Side-chain replacements in a nanobody against a MurR/RpiR family regulator

The binder covers the N-terminal tip and first helix of its target, a MurR/RpiR family transcriptional regulator from Alteromonadales. This surface mixes nonpolar side chains with lysines. All structures and effects on binding described here are computed, not measured.

Target sequence: MSLFIKIKALRASLSNSESKLADYTLNNPELIRNQSSIELASAANVSQSSVVKFAQKLGYKGFPEFKFAVVDALNQQSKQETKSTHGIHSSR

Starting nanobody sequence: QVQLQESGGGLVQAGGSLRLSCATSTHLSSLDAVAWFRQAPGKEREFVAVLNLKDDSTDYANSVKNRFTISRDNAKNTVYLQMNSLKPEDTAVYYCAAFNLRRGYRSGKDNVNWGQGTQVTVSS

Modelled complex:
């Protein structure tokens, strides 16, 4: 849940490479679900070492833990949107 | 416009405890989150802990898990960071930041307000 909050909180203190990763993650979190650290680095136009440093700055050990946090944040966001929509509209 | 004031920093021996306070100028229910960060000399600012004020969920940097606890007191409009089992590596200026997230988690500038920081020094 707190991954996106962590990214936004650190935004002002990020390097240029880390800012690209922050923007990519906030805009394309669903893509990261199926990416390796090399693929993420390529997609965000940064080095693989920048991916590791970014994850560590967010308080994770490295990319695998960061990726799990992205997936977890997506699942929590999906639950919130489903509950809100379901509570207002019982579609079907 | 939200004003934040940290307090509770000081000098403590390794193994000791401190409680930091982040007093806000507004009701905590009007905020989305409050987080703690720290910056040691010659290092970049790093994440410490976050409290989601809407659902009370928390998260911590791995380096402080099981030693630090973030909490709130709504009546005092204050968020706390309880720091136990302190190590010399915890020496830093600690900052709180308050968040009003605009529209979900999309990229862009959000309303983030920072405190001025409080010094924590852990001696061996």
């Amino acid at each position: 849940m707190s991954l996106f909050i962590k990214i936004k909180a650190l935004r002002a203190s990020l390097s240029n490479s880390e800012s690209k990763l922050a923007d990519y993650t906030l805009n394309n979190p669903e893509l990261i679900r199926n990416q390796s650290s090399i693929e993420l680095a390529s997609a965000a136009n940064v080095s693989q070492s920048s991916v590791v440093k970014f994850a560590q700055k967010l308080g994770y050990k490295g990319f695998p833990e960061f990726k799990f946090a992205v997936v977890d944040a997506l699942n929590q966001q999906s639950k919130q949107e489903t509950k809100s929509t379901h509570g207002i509209h019982s579609s079907r | 416009q939200v004003q934040l004031q940290e307090s509770g920093g000081g000098l403590v021996q390794a193994g000791g405890s401190l409680r930091l306070s982040c007093a806000t100028s507004t009701h905590l229910s009007s905020l989305d989150a409050v987080a703690w960060f720290r910056q040691a000399p010659g290092k970049e600012r790093e994440f410490v802990a976050v409290l989601n004020l809407k659902d009370d969920s928390t998260d911590y940097a791995n380096s402080v898990k099981n030693r630090f606890t973030i909490s709130r007191d709504n009546a005092k409009n204050t968020v706390y960071l309880q720091m136990n089992s302190l190590k010399p590596e915890d020496t830093a200026v600690y900052y709180c930041a308050a968040f009003n997230l605009r529209r979900g988690y999309r990229s862009g500038k959000d309303n983030v307000n920072w405190g001025q920081g409080t010094q924590v020094t852990v001696s061996s």

Numbering runs sequentially along each chain rather than following an antibody scheme. Initially, binder A33 lies against target I5, while framework residues F37 and F47 cover target K6, A9 and L10. Each mutant is built on and compared with the baseline, the best design so far.

1. Under Y105F and R106L, both in CDR3, predicted binding is essentially unaffected. Y105 rests on target F4 and R106 makes a backbone-mediated hydrogen bond with target K8, but their replacements only graze the target. The binder shifts and its L101 meets target I5, which may compensate. The baseline stands.

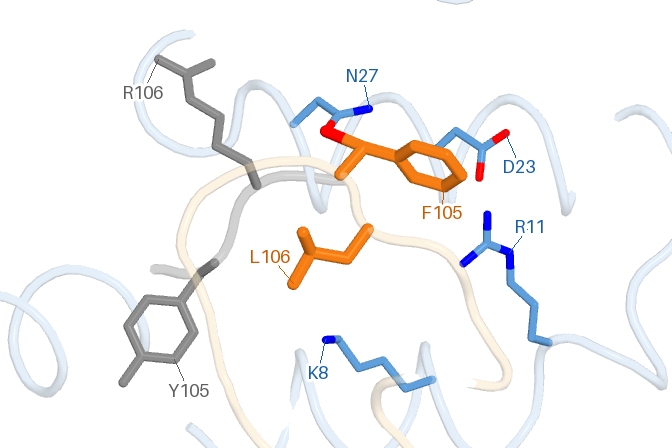
Y105F and R106L near target K8 and N27, with the old binder overlaid on the new pose, old side chains gray, new ones orange and target residues blue. The close-ups each come from a single predicted structure, whose polar contacts are dashed; the text counts only contacts that most of the models share.

2. Given N52E in CDR2 and F99L in CDR3, the mutant is expected to surpass the baseline in binding. N52 touches target M1, whereas the longer E52 hydrogen-bonds to the backbone of target S2 and reaches I5. Position 99 trades target K8 for I5 and keeps A9. Closer coverage of I5 may help, although neither replacement is isolated. Both are carried forward.

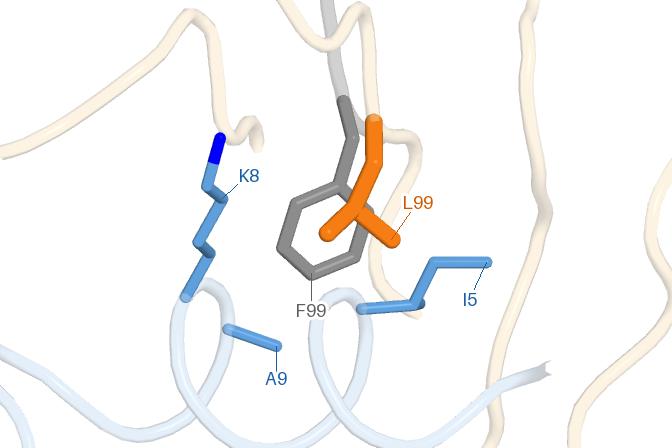
F99L beside target I5, K8 and A9.

3. The mutant with D59F in CDR2 and R106L in CDR3 is predicted to bind far better. Position 59 gives up a hydrogen bond to target S2 and a salt bridge with K6, and instead lies against M1, K6 and L58. Position 106 moves from target L26 and P29 to F4 and L26. The pose shifts, and binder E44 loses its proximity to the like-charged target E18. Nonpolar packing plausibly outweighs the lost polar bonds. Both replacements join the baseline.

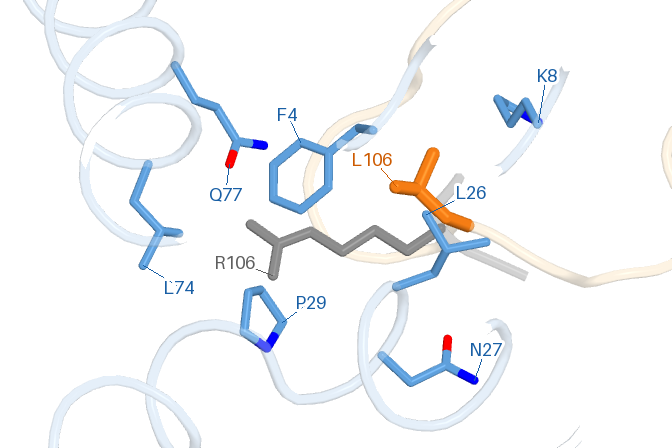
R106L among target F4, K8, L26 and P29.

4. Taken alone, D32F in CDR1 may well weaken binding, according to the prediction. D32 only brushes target I5, while the phenylalanine rests on target Q80. The contacts do not explain the decline, and D32 stays.

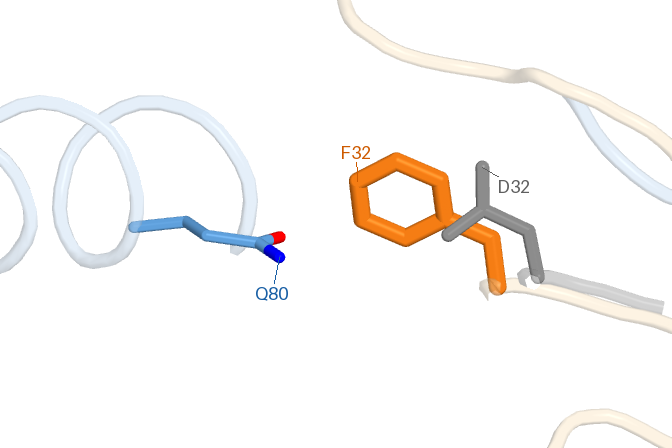
D32F beside target Q80.

5. Modelled binding under V112W in CDR3 is improved. The valine has no stable contact, whereas tryptophan covers target K8 and A9 and hydrogen-bonds to the K8 backbone. Its indole offers both a broad face and an NH donor, which probably suits this exposed stretch of helix. W112 is carried forward.

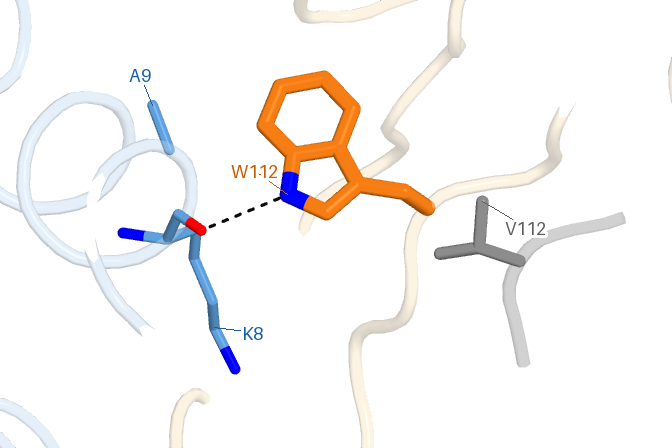
V112W at target K8 and A9, with the old binder overlaid on the new pose.

6. Once L106T is made in CDR3, the binder is expected to grip about as tightly as the baseline. The smaller threonine loses leucine's packing on target F4 and L26 and its backbone-mediated bond with K8. These contacts therefore appear dispensable here. The baseline keeps L106.

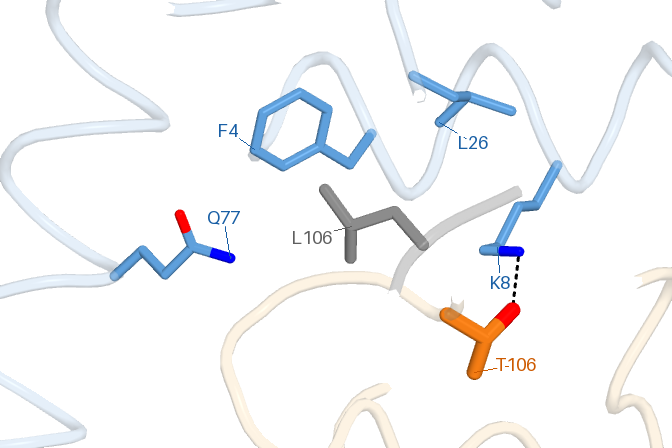
L106T near target F4, K8 and L26.

7. Under V50F in CDR2, predicted binding is far worse. Valine touches target M1, while phenylalanine extends to I5 and K6, and binder S57 loses its hydrogen bond to the M1 backbone. The ring may be too bulky to let the target's N-terminus settle against CDR2. V50 is retained.

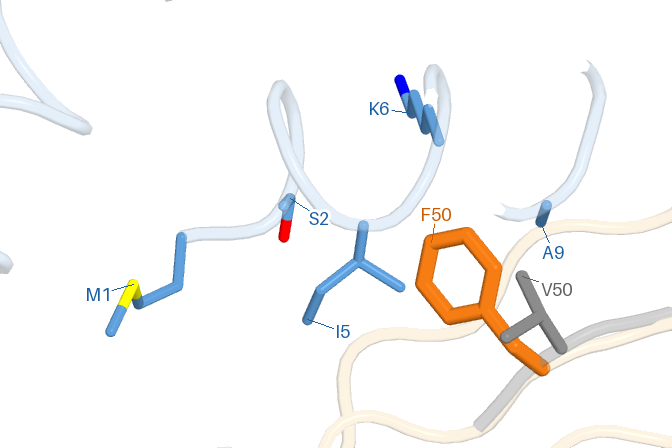
V50F among target M1, I5 and K6.

8. Given E52N in CDR2 and R103W in CDR3, the mutant is expected to bind less well than the baseline. N52 keeps target M1 but loses I5 and the bond to the S2 backbone. W103 abandons arginine's contact with target E81, and binder K54 loses its hydrogen bond to target Q76. Either replacement could be responsible, and neither is kept.

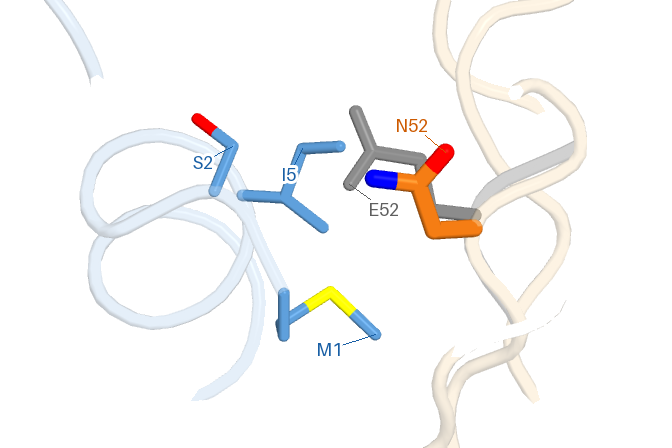
E52N beside target M1, S2 and I5.

9. The mutant with K54R and F59V, both in CDR2, has predicted binding equivalent to the baseline's. Arginine preserves lysine's hydrogen bond to target Q76. Valine still touches target M1 and K6 but falls short of L10 and L58, suggesting that the ring's full reach is unnecessary. The baseline is unchanged.

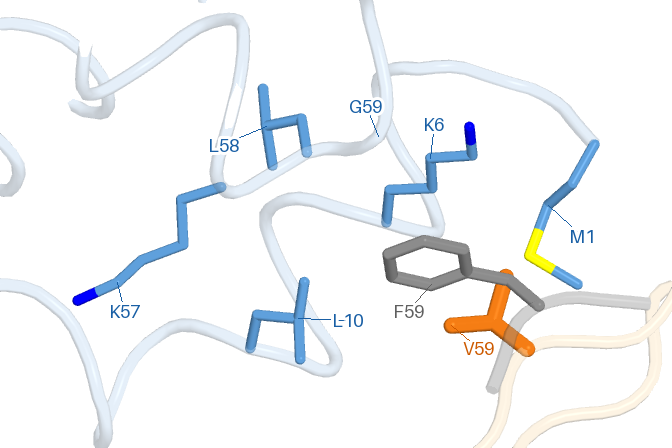
F59V near target M1, K6, L10 and L58.

10. Taken together, F59D in CDR2 and W112F in CDR3 may well loosen binding, as modelled. Of F59's partners, aspartate retains only target M1, and it forms no salt bridge with K6. F112 still covers target K8 and A9 but has no NH to donate to the K8 backbone. The bond from binder K54 to target Q76 also disappears. The replacements' shares cannot be separated, and both are dropped.

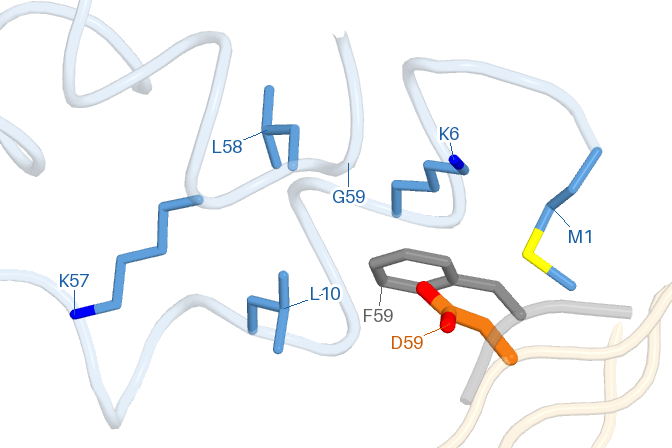
F59D near target M1, K6, L10 and L58.

11. Predicted binding under R103K and L106F, both in CDR3, is preserved. K103 adds a salt bridge to the existing contact with target E81. F106 packs against target F4 and L26 as leucine does, but loses the backbone-mediated bond with K8. The new charge pair brings no evident net gain, so the baseline stands.

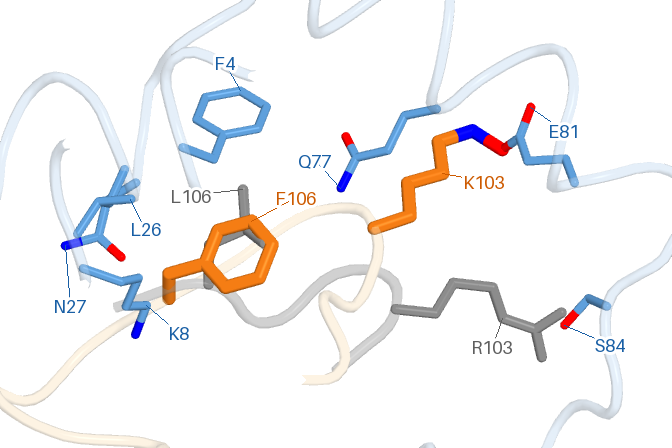
L106F and R103K with target F4, L26 and E81.

12. Once F59V alone is made in CDR2, the computed grip is about as tight as the baseline's. Valine contacts only target M1, losing K6, L10 and L58. Aspartate has the same lone partner in mutant 10, so that decline may reflect its charge or the accompanying W112F. F59 remains.

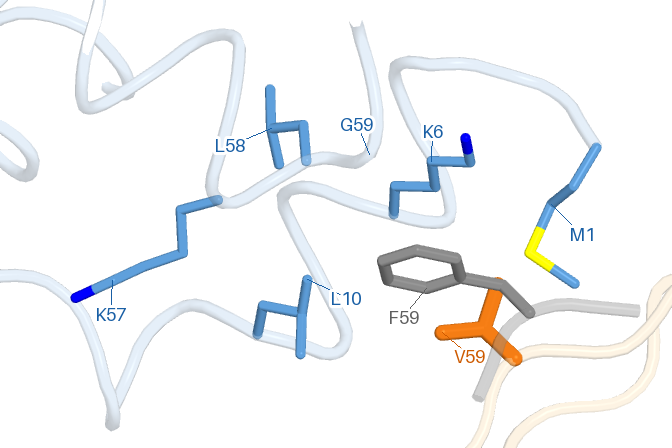
F59V alone, near target M1, K6 and L58.

13. Under V50Y in CDR2 and S107V in CDR3, predicted binding is far worse. Tyrosine leaves target M1 for I5, K6 and A9, and binder S57 again loses its bond to the M1 backbone, while K54 and F59 also lose contacts. V107 gives up serine's contacts with target L26 and N27. The resemblance to V50F points to crowding at position 50, although S107V may contribute. Neither is kept.

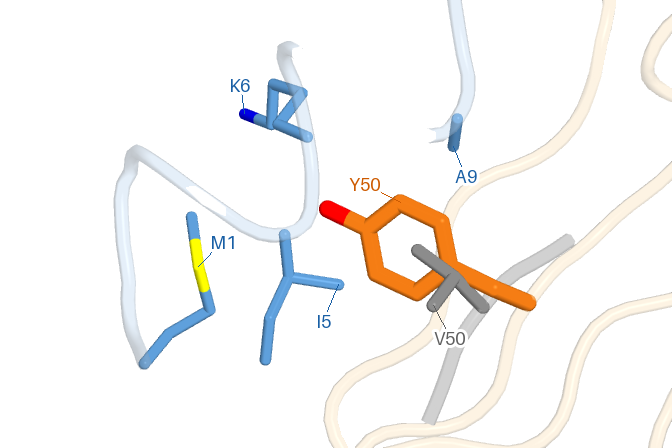
V50Y among target M1, I5, K6 and A9.

14. Given T58M in CDR2, the mutant is expected to match the baseline in binding. Both side chains only skim target M1, so the added length seems to find little to cover. T58 stays.

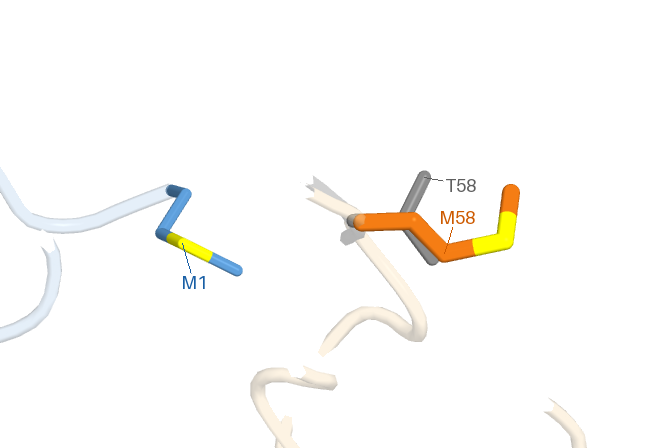
T58M beside target M1.

15. The mutant with G104S and S107I, both in CDR3, is computed to bind about as well as the baseline. G104 grazes target Q77, and serine makes no lasting contact. I107 touches target N27 but loses the hydrogen bond to it and the packing on L26. That bond thus seems optional, which further implicates V50Y in mutant 13. The baseline is retained.

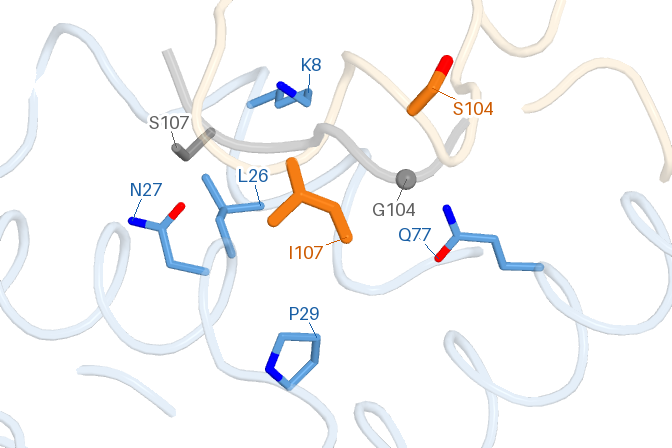
S107I and G104S near target L26, N27 and Q77.

16. Taken together, E52N in CDR2 and L106N in CDR3 may well weaken modelled binding. N52 touches target M1 and I5 but again lacks the bond to the S2 backbone, and binder K54 again releases target Q76. N106 keeps its bond with target K8 but leaves F4 and L26. Since L106T sheds that packing without predicted cost, E52N is the likelier cause. Both are discarded.

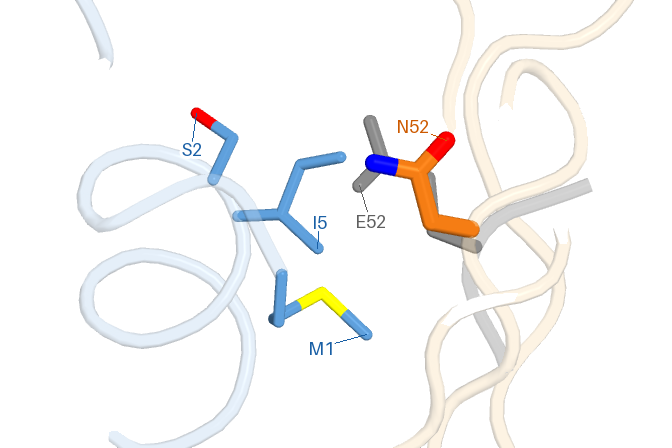
E52N with target M1, S2 and I5.

17. Predicted binding under D55E in CDR2 and L99R in CDR3 is severely impaired. In the baseline, D55 brushes target M1 and L99 rests on target K8. The mutant cannot be placed reliably, so its contacts are unknown. Repulsion between R99 and K8 is plausible, but D55E is not excluded. Neither is adopted.

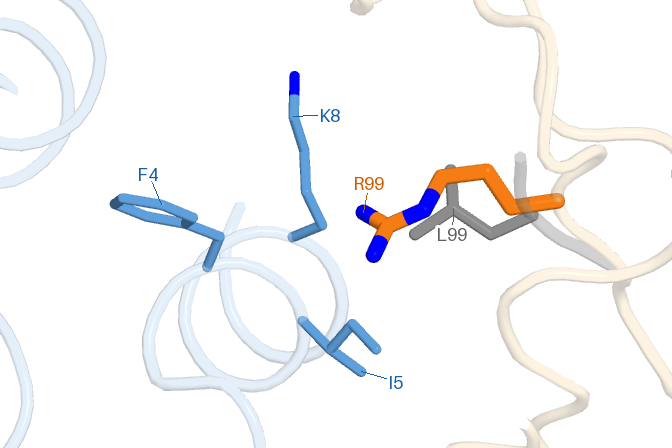
L99R near target F4, I5 and K8, with the mutant overlaid on the earlier design's pose.

18. Once G108P is made in CDR3, the expected grip is about the same as the baseline's. Glycine has no consistent partner, whereas proline touches target D23. This peripheral contact appears to add little, and G108 stays.

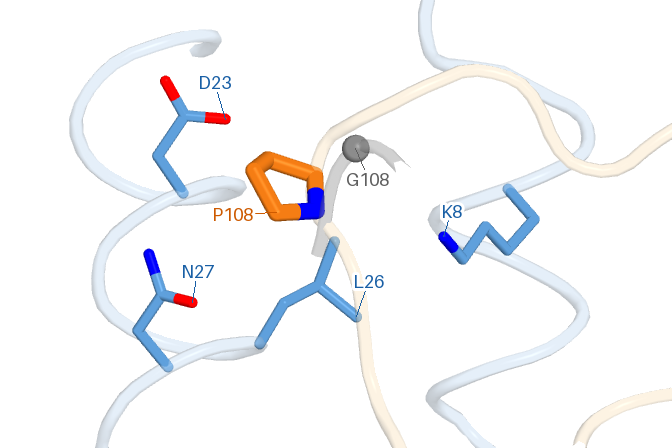
G108P near target D23, L26 and N27.

The best design is mutant 5, which carries N52E, D59F, F99L, R106L and V112W. It is predicted to bind far better than the starting nanobody, with a confidently modelled interface.

Final sequence: QVQLQESGGGLVQAGGSLRLSCATSTHLSSLDAVAWFRQAPGKEREFVAVLELKDDSTFYANSVKNRFTISRDNAKNTVYLQMNSLKPEDTAVYYCAALNLRRGYLSGKDNWNWGQGTQVTVSS

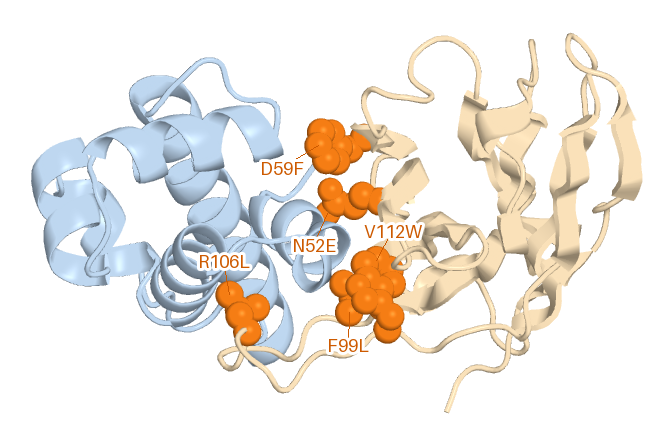
The final complex, with the target pale blue, the binder pale orange and side chains that differ from the start as orange spheres.

The predictions favor a binder that holds the target's N-terminus and covers its first helix, from M1 to L10. At target K8 and A9, they favor tryptophan at binder position 112, the only gain traced to a single replacement, with L99 and L101 providing neighbouring nonpolar cover. At the N-terminus, they favor a compact valine at binder position 50, a glutamate at 52 that reaches the target S2 backbone, and a nonpolar residue at 59, either phenylalanine or valine. The support for positions 52, 99 and a nonpolar 59 rests on paired replacements.

Binder positions 58, 104 and 106 to 108 appear more tolerant, and extra peripheral contacts bring no predicted gain. The predictions argue most strongly against aromatic bulk at position 50 and, with less certainty about the cause, against arginine at 99 beside target K8. They also disfavor phenylalanine at 32.